# Shaping a minibinder against a Clp R domain protein

The target is a Clp R domain-containing protein from Herbidospora.

Target sequence: MISTVARGVPVFRRGVLRGPVERFLTTNAERVLVLADQEAVAAHAPQVAPEHVMAALLKNGNGVAVLCLRRLGAGPRELADAPQADDPPTTHGITAVLEQARHQAHLLGHRYIGTEHLLLALAEEAPDLLARHGADPATLRRQVVSVLREPVPAGWVWP

Starting binder sequence: MTLAEALLEELRRRGARGLSFEEAMQVLREAIEANAPDNPALVDYAMDLAERMWLEEFGDEEDE

Predicted complex (target, then binder):
């Protein structure tokens, strides 16, 4: 067997997304989860929770999820602002969010889990976190597909 | 044609099956930057798509 553990690169599995979610994460999705852990520590939370994933998506500032939010009208200032403390924190871990992200990737026929799937999972599992951005699950799914299906820019030439 | 489809075709044309992930991404980055030299946001977006295309087509790494 010539397979290797791909440190710092995404690990791909053939067929359906089987095994731990971590195996299917894109580089940006992995970074978001690292940032979410840092958010939980900074908030003195007992565990990483959906609000920490949301804050991490916004702080990461890159990737398909952020582009989707920008197209829904979230400006740079809105993306830089952390949720205010007047929102009740959840006490749930993020297992449901991660399994929902796997499910969303499966529904889209994707064999990877990107920041877009984390965002879609939050829309399903913790919709109050996205309500302030005016983003319902169906609208977000359409934006994800739109971003992933952008046409080749005119005039591109491949050397 | 979508940008994702074009990136996948370029990966196939350049024989990316024989490249590591890092090598494949470097090859594509150079081509993408040549097409969008003054637009780093477009380069970042295209590279994000390129990773997805590599994962769908060429990701066959095994662990355990």
């Amino acid at each position: 067997m010539i397979s290797t553990v791909a440190r710092g690169v995404p690990v791909f599995r053939r067929g359906v997304l089987r095994g731990p979610v971590e195996r299917f994460l894109t580089t940006n999705a992995e970074r978001v989860l690292v940032l979410a852990d840092q958010e939980a520590v900074a908030a003195h939370a007992p565990q990483v929770a959906p609000e920490h994933v949301m804050a991490a998506l916004l702080k990461n500032g890159n990737g398909v999820a952020v582009l989707c939010l920008r197209r829904l009208g979230a400006g740079p200032r809105e993306l830089a602002d952390a949720p205010q403390a007047d929102d009740p924190p959840t006490t749930h871990g993020i297992t449901a969010v991660l399994e929902q992200a796997r499910h969303q990737a499966h529904l889209l026929g994707h064999r990877y889990i990107g920041t877009e799937h984390l965002l879609l999972a939050l829309a399903e599992e913790a919709p109050d976190l996205l309500a302030r951005h005016g983003a319902d699950p169906a609208t977000l799914r359409r934006q994800v597909v739109s971003v992933l299906r952008e046409p080749v820019p005119a005039g591109w030439v491949w050397p | 044609m979508t940008l994702a489809e074009a990136l996948l075709e370029e990966l196939r044309r350049r024989g990316a099956r024989g490249l590591s992930f890092e090598e494949a991404m470097q090859v594509l980055r150079e081509a993408i930057e040549a097409n969008a030299p003054d637009n780093p946001a477009l380069v970042d977006y295209a590279m994000d798509l390129a990773e997805r295309m590599w994962l769908e087509e060429f990701g066959d790494e095994e662990d355990e």

All structures and outcomes here are computed rather than measured, with each effect drawn from a comparison of predicted interfaces.

## The target's tail and the binder's third helix

If the first trial's replacements are introduced (glutamate 22 to valine, alanine 31 to tyrosine, alanine 36 to valine and glutamate 62 to glutamine), the predicted verdict is much weaker binding. Tyr31 touches the target's Trp158 and Pro159, as alanine does, and Val36 leans on its Trp156. However, the binder shifts, and its Leu7 and Arg14 lose their hold on this tail. The bulky tyrosine may be crowding the site, though it is not tested alone. The starting design remains the incumbent, the best so far.

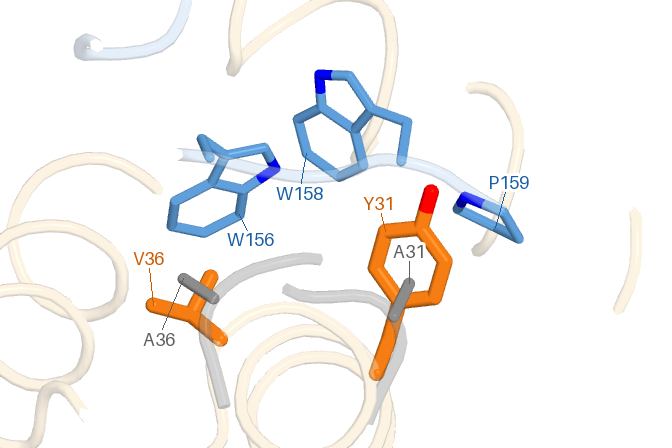
Alanine 31 to tyrosine and alanine 36 to valine beside target Trp156, Trp158 and Pro159, with old side chains gray, new ones orange and target residues blue. Dashes in these pictures mark polar contacts in a single prediction; the description keeps to bonds found in a majority of the models.

The aspartate 48 to asparagine variant is predicted to be a better binder than the incumbent. Aspartate only grazes the target's Asn28, Gly63 and Val64, whereas asparagine hydrogen-bonds to Asn28. An amide can donate hydrogen bonds as well as accept them, which probably suits this uncharged patch. The replacement is carried forward.

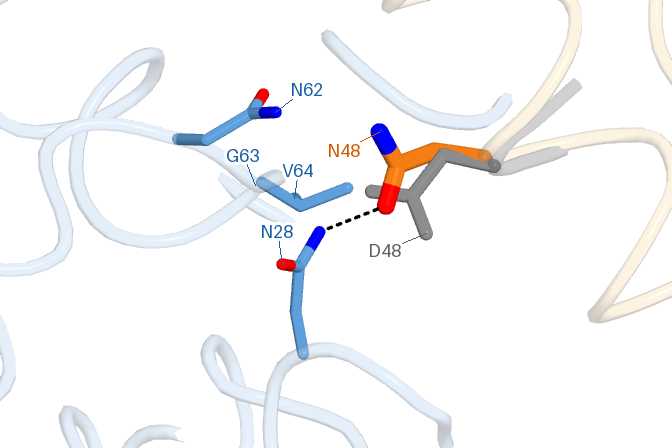
Aspartate 48 to asparagine, with target Asn28, Asn62, Gly63 and Val64.

With leucine 55 to methionine, glutamate 56 to proline, aspartate 60 to glutamate and glutamate 64 to glutamine, the binder is expected to bind far less tightly. In the incumbent, Leu55 and Glu56 rest on target Tyr112, and Asp60 pairs with target Arg111. The variant cannot be placed reliably, so its contacts are unknown. Proline, which disrupts helices, is a plausible culprit.

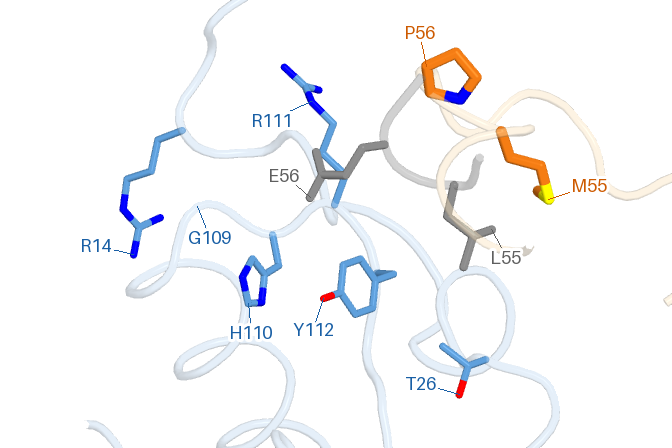
Glutamate 56 to proline and leucine 55 to methionine, near target Thr26, His110, Arg111 and Tyr112.

Changing leucine 7 to methionine, aspartate 44 to lysine, arginine 52 to asparagine and glutamate 64 to lysine is predicted to impair binding greatly. Asn52 gives up the salt bridge to target Glu116 but hydrogen-bonds to target Tyr112. Met7 stays on the target's Trp158, and Lys44 meets its Asn62. With charges reversed and other contacts also changing, the lost bridge cannot be singled out.

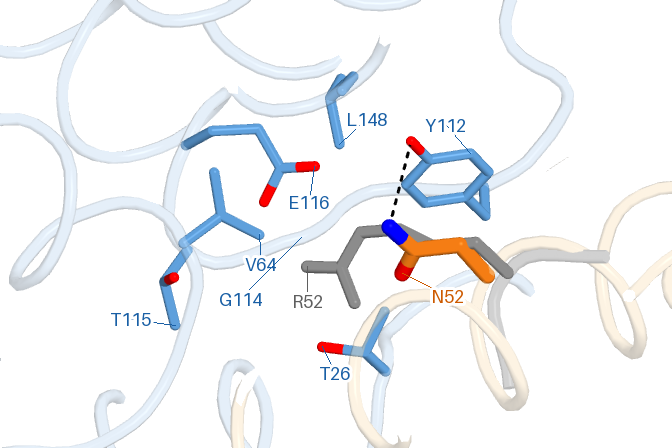
Arginine 52 to asparagine, near target Thr26, Val64, Tyr112 and Glu116.

If glutamate 10 to valine, isoleucine 32 to valine, leucine 55 to valine and glutamate 61 to lysine are introduced, the computed verdict for binding is impairment. Val32 keeps target Trp156 but no longer reaches Trp158, and Val55 trades target Thr26 for Arg111. Val10 adds contact with the target's Pro159, and Lys61 bonds to its Leu25 backbone. The shorter side chains may fill their sites less well, outweighing these additions.

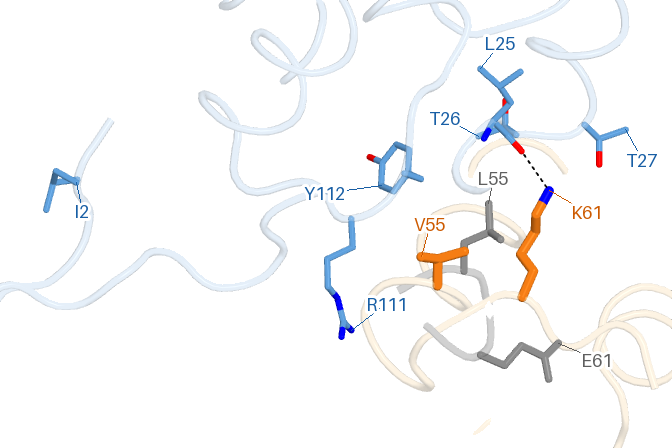
Leucine 55 to valine and glutamate 61 to lysine, with target Leu25, Thr26, Arg111 and Tyr112.

The variant combining leucine 7 to valine, alanine 31 to glutamine, alanine 36 to glycine and glutamate 57 to leucine is modelled as a far worse binder than the incumbent. No dependable complex emerges. The incumbent's Leu7 and Ala31 both lie against target Trp158, so shortening one and making the other larger and polar could spoil the ring's nonpolar seat.

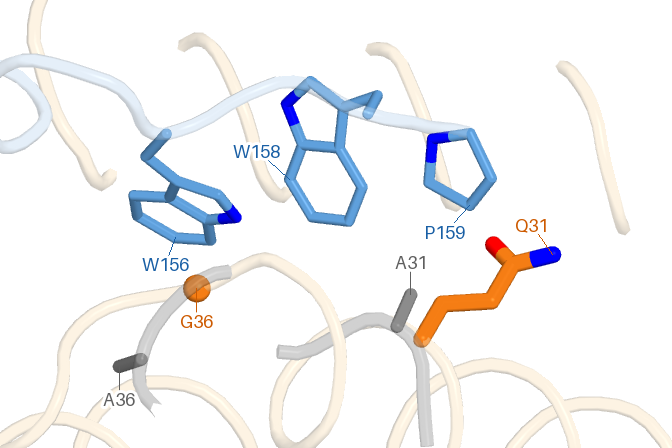
Alanine 31 to glutamine and alanine 36 to glycine, beside target Trp156, Trp158 and Pro159.

## The ends of the binder and the patch around target Thr27

With leucine 3 to phenylalanine, the binder is expected to bind about as tightly as before. Both residues cover the target's Val152, Pro153 and Trp156, and both bond to its Glu150 through the backbone, which needs no particular side chain. Elsewhere, gains and losses appear to balance, the losses including the bonds from binder Arg13 and Arg14 to target Pro159. The incumbent keeps leucine.

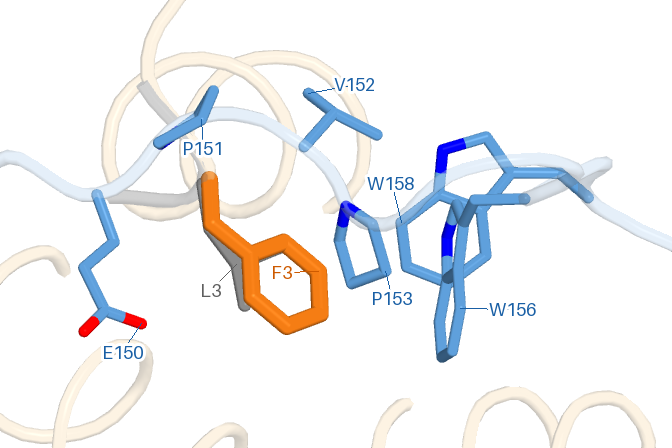
Leucine 3 to phenylalanine, with target Glu150, Val152, Pro153 and Trp156.

Changing leucine 7 to isoleucine, phenylalanine 21 to lysine, aspartate 44 to asparagine and glycine 59 to phenylalanine is predicted to improve binding. Where glycine makes no lasting contact, Phe59 lies against target Arg23 and Phe24, both natural partners for an aromatic ring. Asn44 turns a glancing contact with target Asn62 into a hydrogen bond, and binder Asn48 now bonds there too. Ile7 stays on the target's Trp158, while Lys21 only brushes its Thr27. The ring and the amide are plausible contributors, but neither is isolated. All four replacements enter the incumbent.

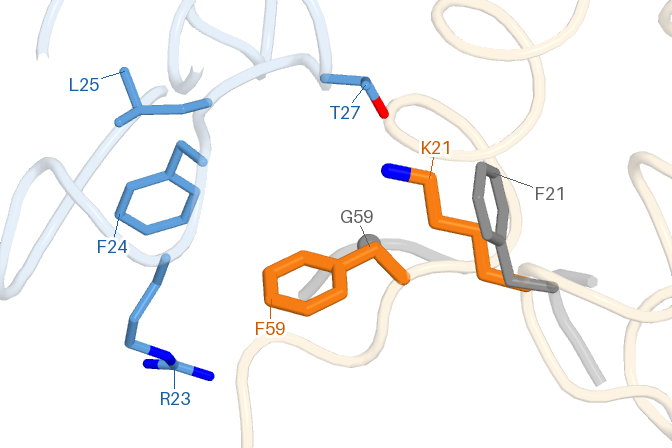
Glycine 59 to phenylalanine and phenylalanine 21 to lysine, near target Arg23, Phe24 and Thr27.

If glutamate 10 to tyrosine, arginine 14 to tyrosine, lysine 21 to tyrosine and arginine 52 to glycine are introduced, the predicted verdict is a large loss of binding. Arg52 reaches the target's Thr26, Val64, Tyr112 and Glu116, a surface that glycine hardly meets. Tyr14 loses the bond to target Pro159, and Tyr21 gains one to target Thr27 as binder Glu51 loses one. Glycine may leave a gap and loosen the helix, though the tyrosines could share the blame.

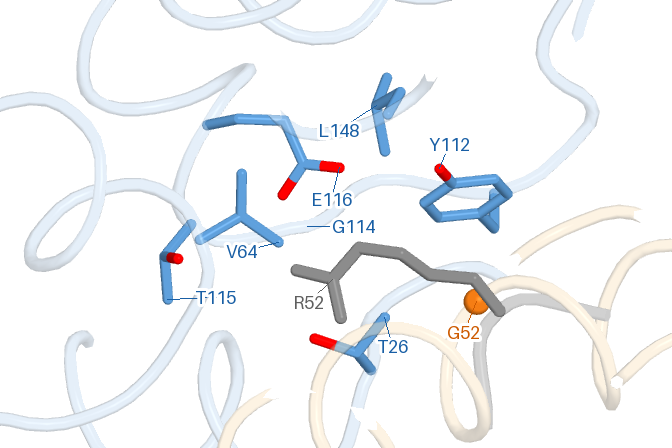
Arginine 52 to glycine, with target Thr26, Val64, Tyr112 and Glu116.

The glutamate 51 to glutamine variant is computed to be a worse binder than the incumbent. Both residues sit against target Thr26 and Thr27 and hydrogen-bond to the latter, so the contacts do not explain the result. Since the shapes are so similar, the negative charge may matter.

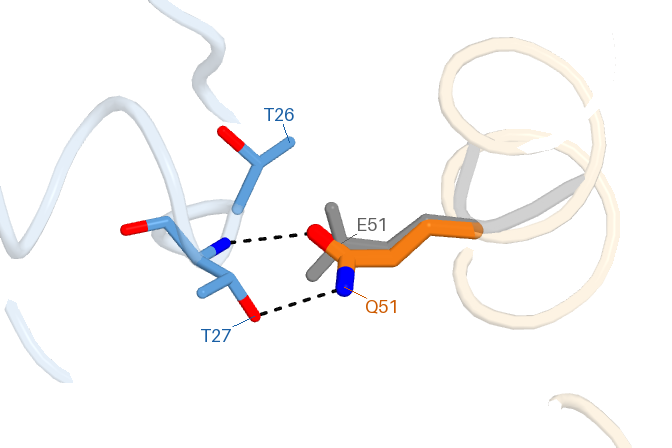
Glutamate 51 to glutamine, beside target Thr26 and Thr27.

## Around the target's tryptophans and Tyr112

With threonine 2 to valine, asparagine 35 to tyrosine, glutamate 56 to tyrosine and phenylalanine 59 to tryptophan, the binder is expected to bind less tightly. Positions 2 and 59 keep their partners. Tyr35 bonds to the target backbone at Ala154 instead of Val157. Tyr56 still touches target Arg111 but loses the bond to its backbone, along with contact with target His110 and Tyr112. That thinner grip is one possible cause.

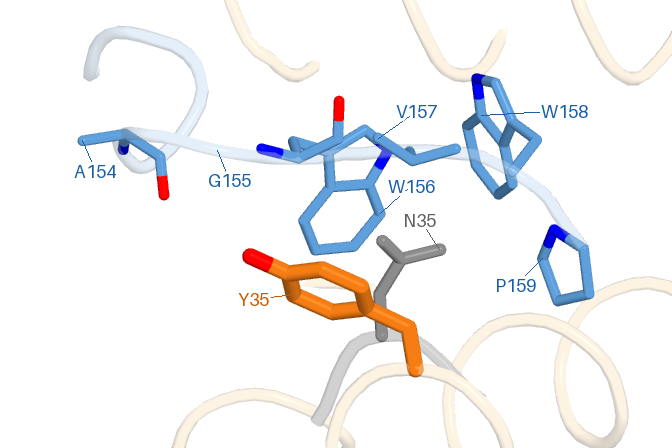
Asparagine 35 to tyrosine, near target Ala154, Gly155, Trp156 and Val157.

Changing glutamate 10 to phenylalanine is predicted to impair binding severely. Glutamate lies along target Trp158, whereas phenylalanine settles on target Pro159 instead. Binder Leu3 and Ala6 pick up contact with the tryptophan without rescuing the design. A flexible, charged side chain may fit this edge better than a rigid ring, so an aromatic target residue need not call for an aromatic partner.

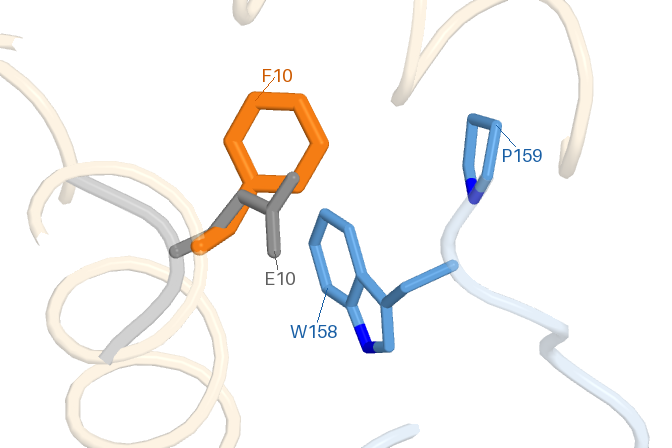
Glutamate 10 to phenylalanine, with target Trp158 and Pro159.

If isoleucine 32 to leucine, arginine 52 to glutamine, glutamate 56 to glycine and aspartate 60 to serine are introduced, the modelled verdict for binding is severe impairment. The binder's position is too uncertain for new contacts to be read. The incumbent's Arg52 and Glu56 both engage target Tyr112, and altering them together, with a glycine in the helix, may undermine that region.

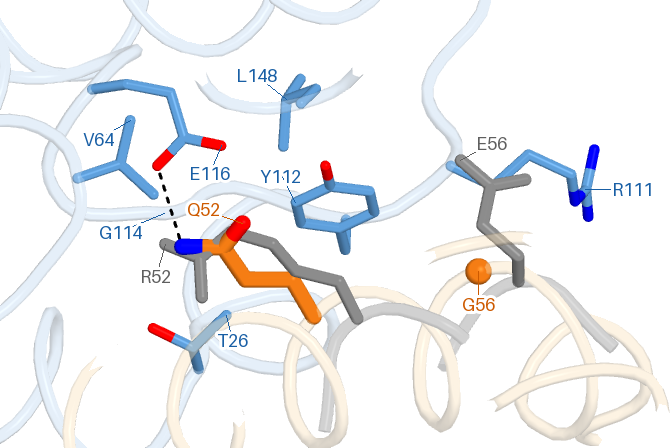
Arginine 52 to glutamine and glutamate 56 to glycine, near target Arg111, Tyr112 and Glu116.

The arginine 52 to histidine variant is predicted to be about as good a binder as the incumbent. Histidine gives up the target's Thr26, Val64 and Glu116, but stays against its Tyr112 and adds a hydrogen bond there. The salt bridge therefore seems dispensable. Asparagine makes similar contacts in its much poorer variant, suggesting that its smaller size or the accompanying replacements matter in that trial. The incumbent retains arginine.

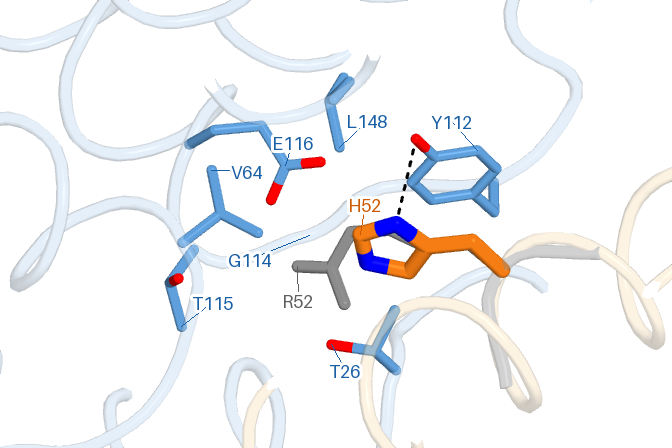
Arginine 52 to histidine, beside target Thr26, Val64, Tyr112 and Glu116.

With isoleucine 32 to asparagine, the binder is expected to bind less tightly. Isoleucine presses on both target Trp156 and Trp158. Asparagine keeps the former but offers the latter a hydrogen bond instead, and binder Leu28 also loses that ring. Nonpolar coverage seems worth more here than the new bond, a reading consistent with the earlier valine variant.

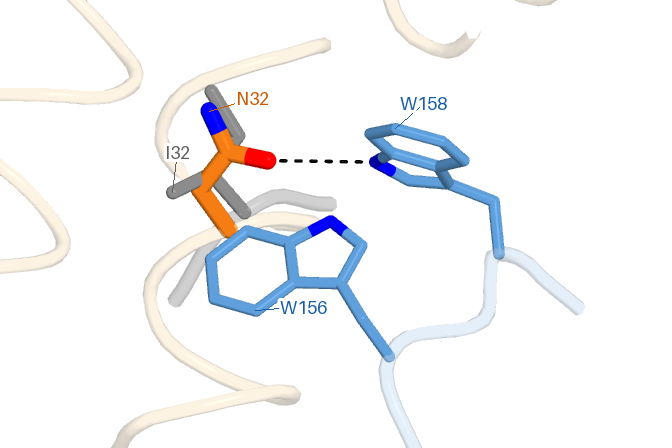
Isoleucine 32 to asparagine, with target Trp156 and Trp158.

Changing alanine 4 to asparagine, glutamate 10 to asparagine, leucine 55 to glutamine and glutamate 61 to methionine is predicted to weaken binding sharply, and yields no trustworthy arrangement of the two proteins. The incumbent's Glu10 meets target Trp158, its Leu55 covers target Thr26 and Tyr112, and its Glu61 forms a salt bridge with target Arg111. Disturbing any of these could contribute.

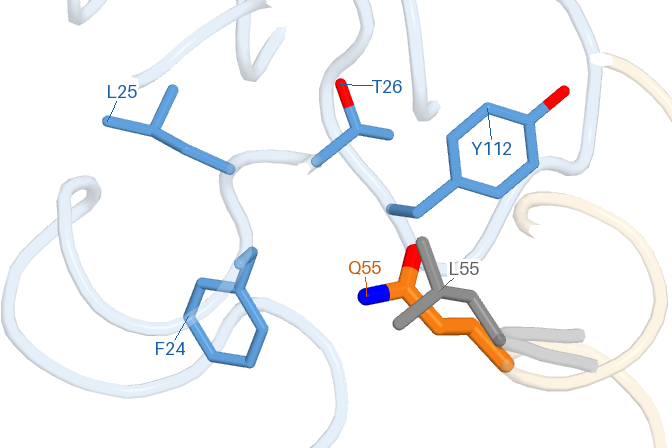
Leucine 55 to glutamine, near target Phe24, Leu25, Thr26 and Tyr112.

If isoleucine 7 to leucine, glutamate 10 to tyrosine, leucine 42 to methionine and glutamate 56 to valine are introduced, the predicted verdict is weaker binding. Positions 7 and 42 keep their partners, and Tyr10 touches target Pro159 as well as Trp158. Val56 retains only target Tyr112, losing His110 and Arg111. Valine's short side chain cannot hydrogen-bond, which may explain part of the decline.

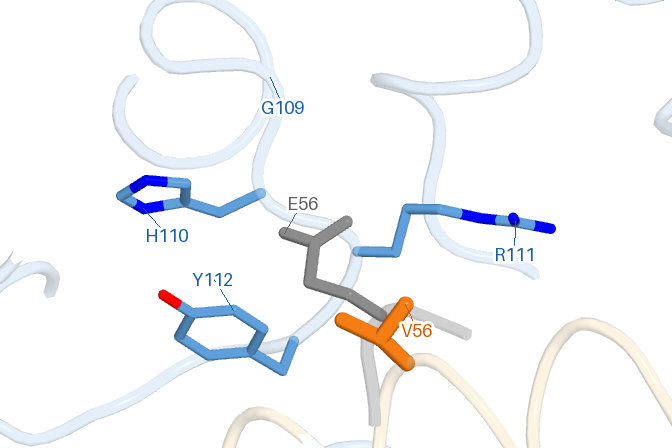
Glutamate 56 to valine, with target His110, Arg111 and Tyr112.

## The whole interface

The best design carries leucine 7 to isoleucine, phenylalanine 21 to lysine, aspartate 44 to asparagine, aspartate 48 to asparagine and glycine 59 to phenylalanine. It is predicted to bind far better than the starting design, and its interface is modelled with confidence.

Final binder sequence: MTLAEAILEELRRRGARGLSKEEAMQVLREAIEANAPDNPALVNYAMNLAERMWLEEFFDEEDE

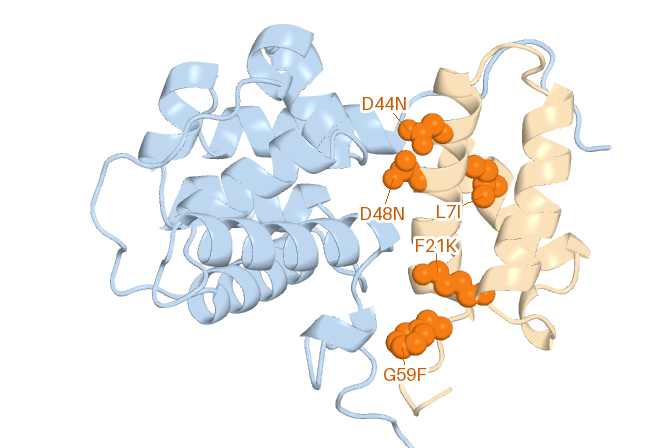
The final complex, with the target pale blue, the binder pale orange and side chains that differ from the start as orange spheres.

Along the target's tail, the predictions favor a largely nonpolar cradle for Trp156 and Trp158, built from the binder's Leu3, Ile7, Leu28, Ala31, Ile32 and Leu42. Position 32 does best reaching both rings, position 3 tolerates phenylalanine, and position 10 favors glutamate. Binder Met1, Leu3, Arg14 and Asn35 fasten the tail's backbone with hydrogen bonds.

On the binder's third helix, the predictions favor a neutral amide at 48, and perhaps at 44, facing the target's asparagines. They also favor glutamate at 51 and either arginine or histidine at 52. Binder Tyr45 and Leu49 cover nonpolar target residues but are never varied. Support for the binder's Leu55, Glu56 and Phe59, the last against target Arg23 and Phe24, comes only from combined replacements.

The clearest things to avoid are phenylalanine at binder position 10, asparagine at 32 and glutamine at 51, each predicted to weaken binding on its own. Less certainly, the predictions disfavor bulk at 31 and proline or glycine within the third helix.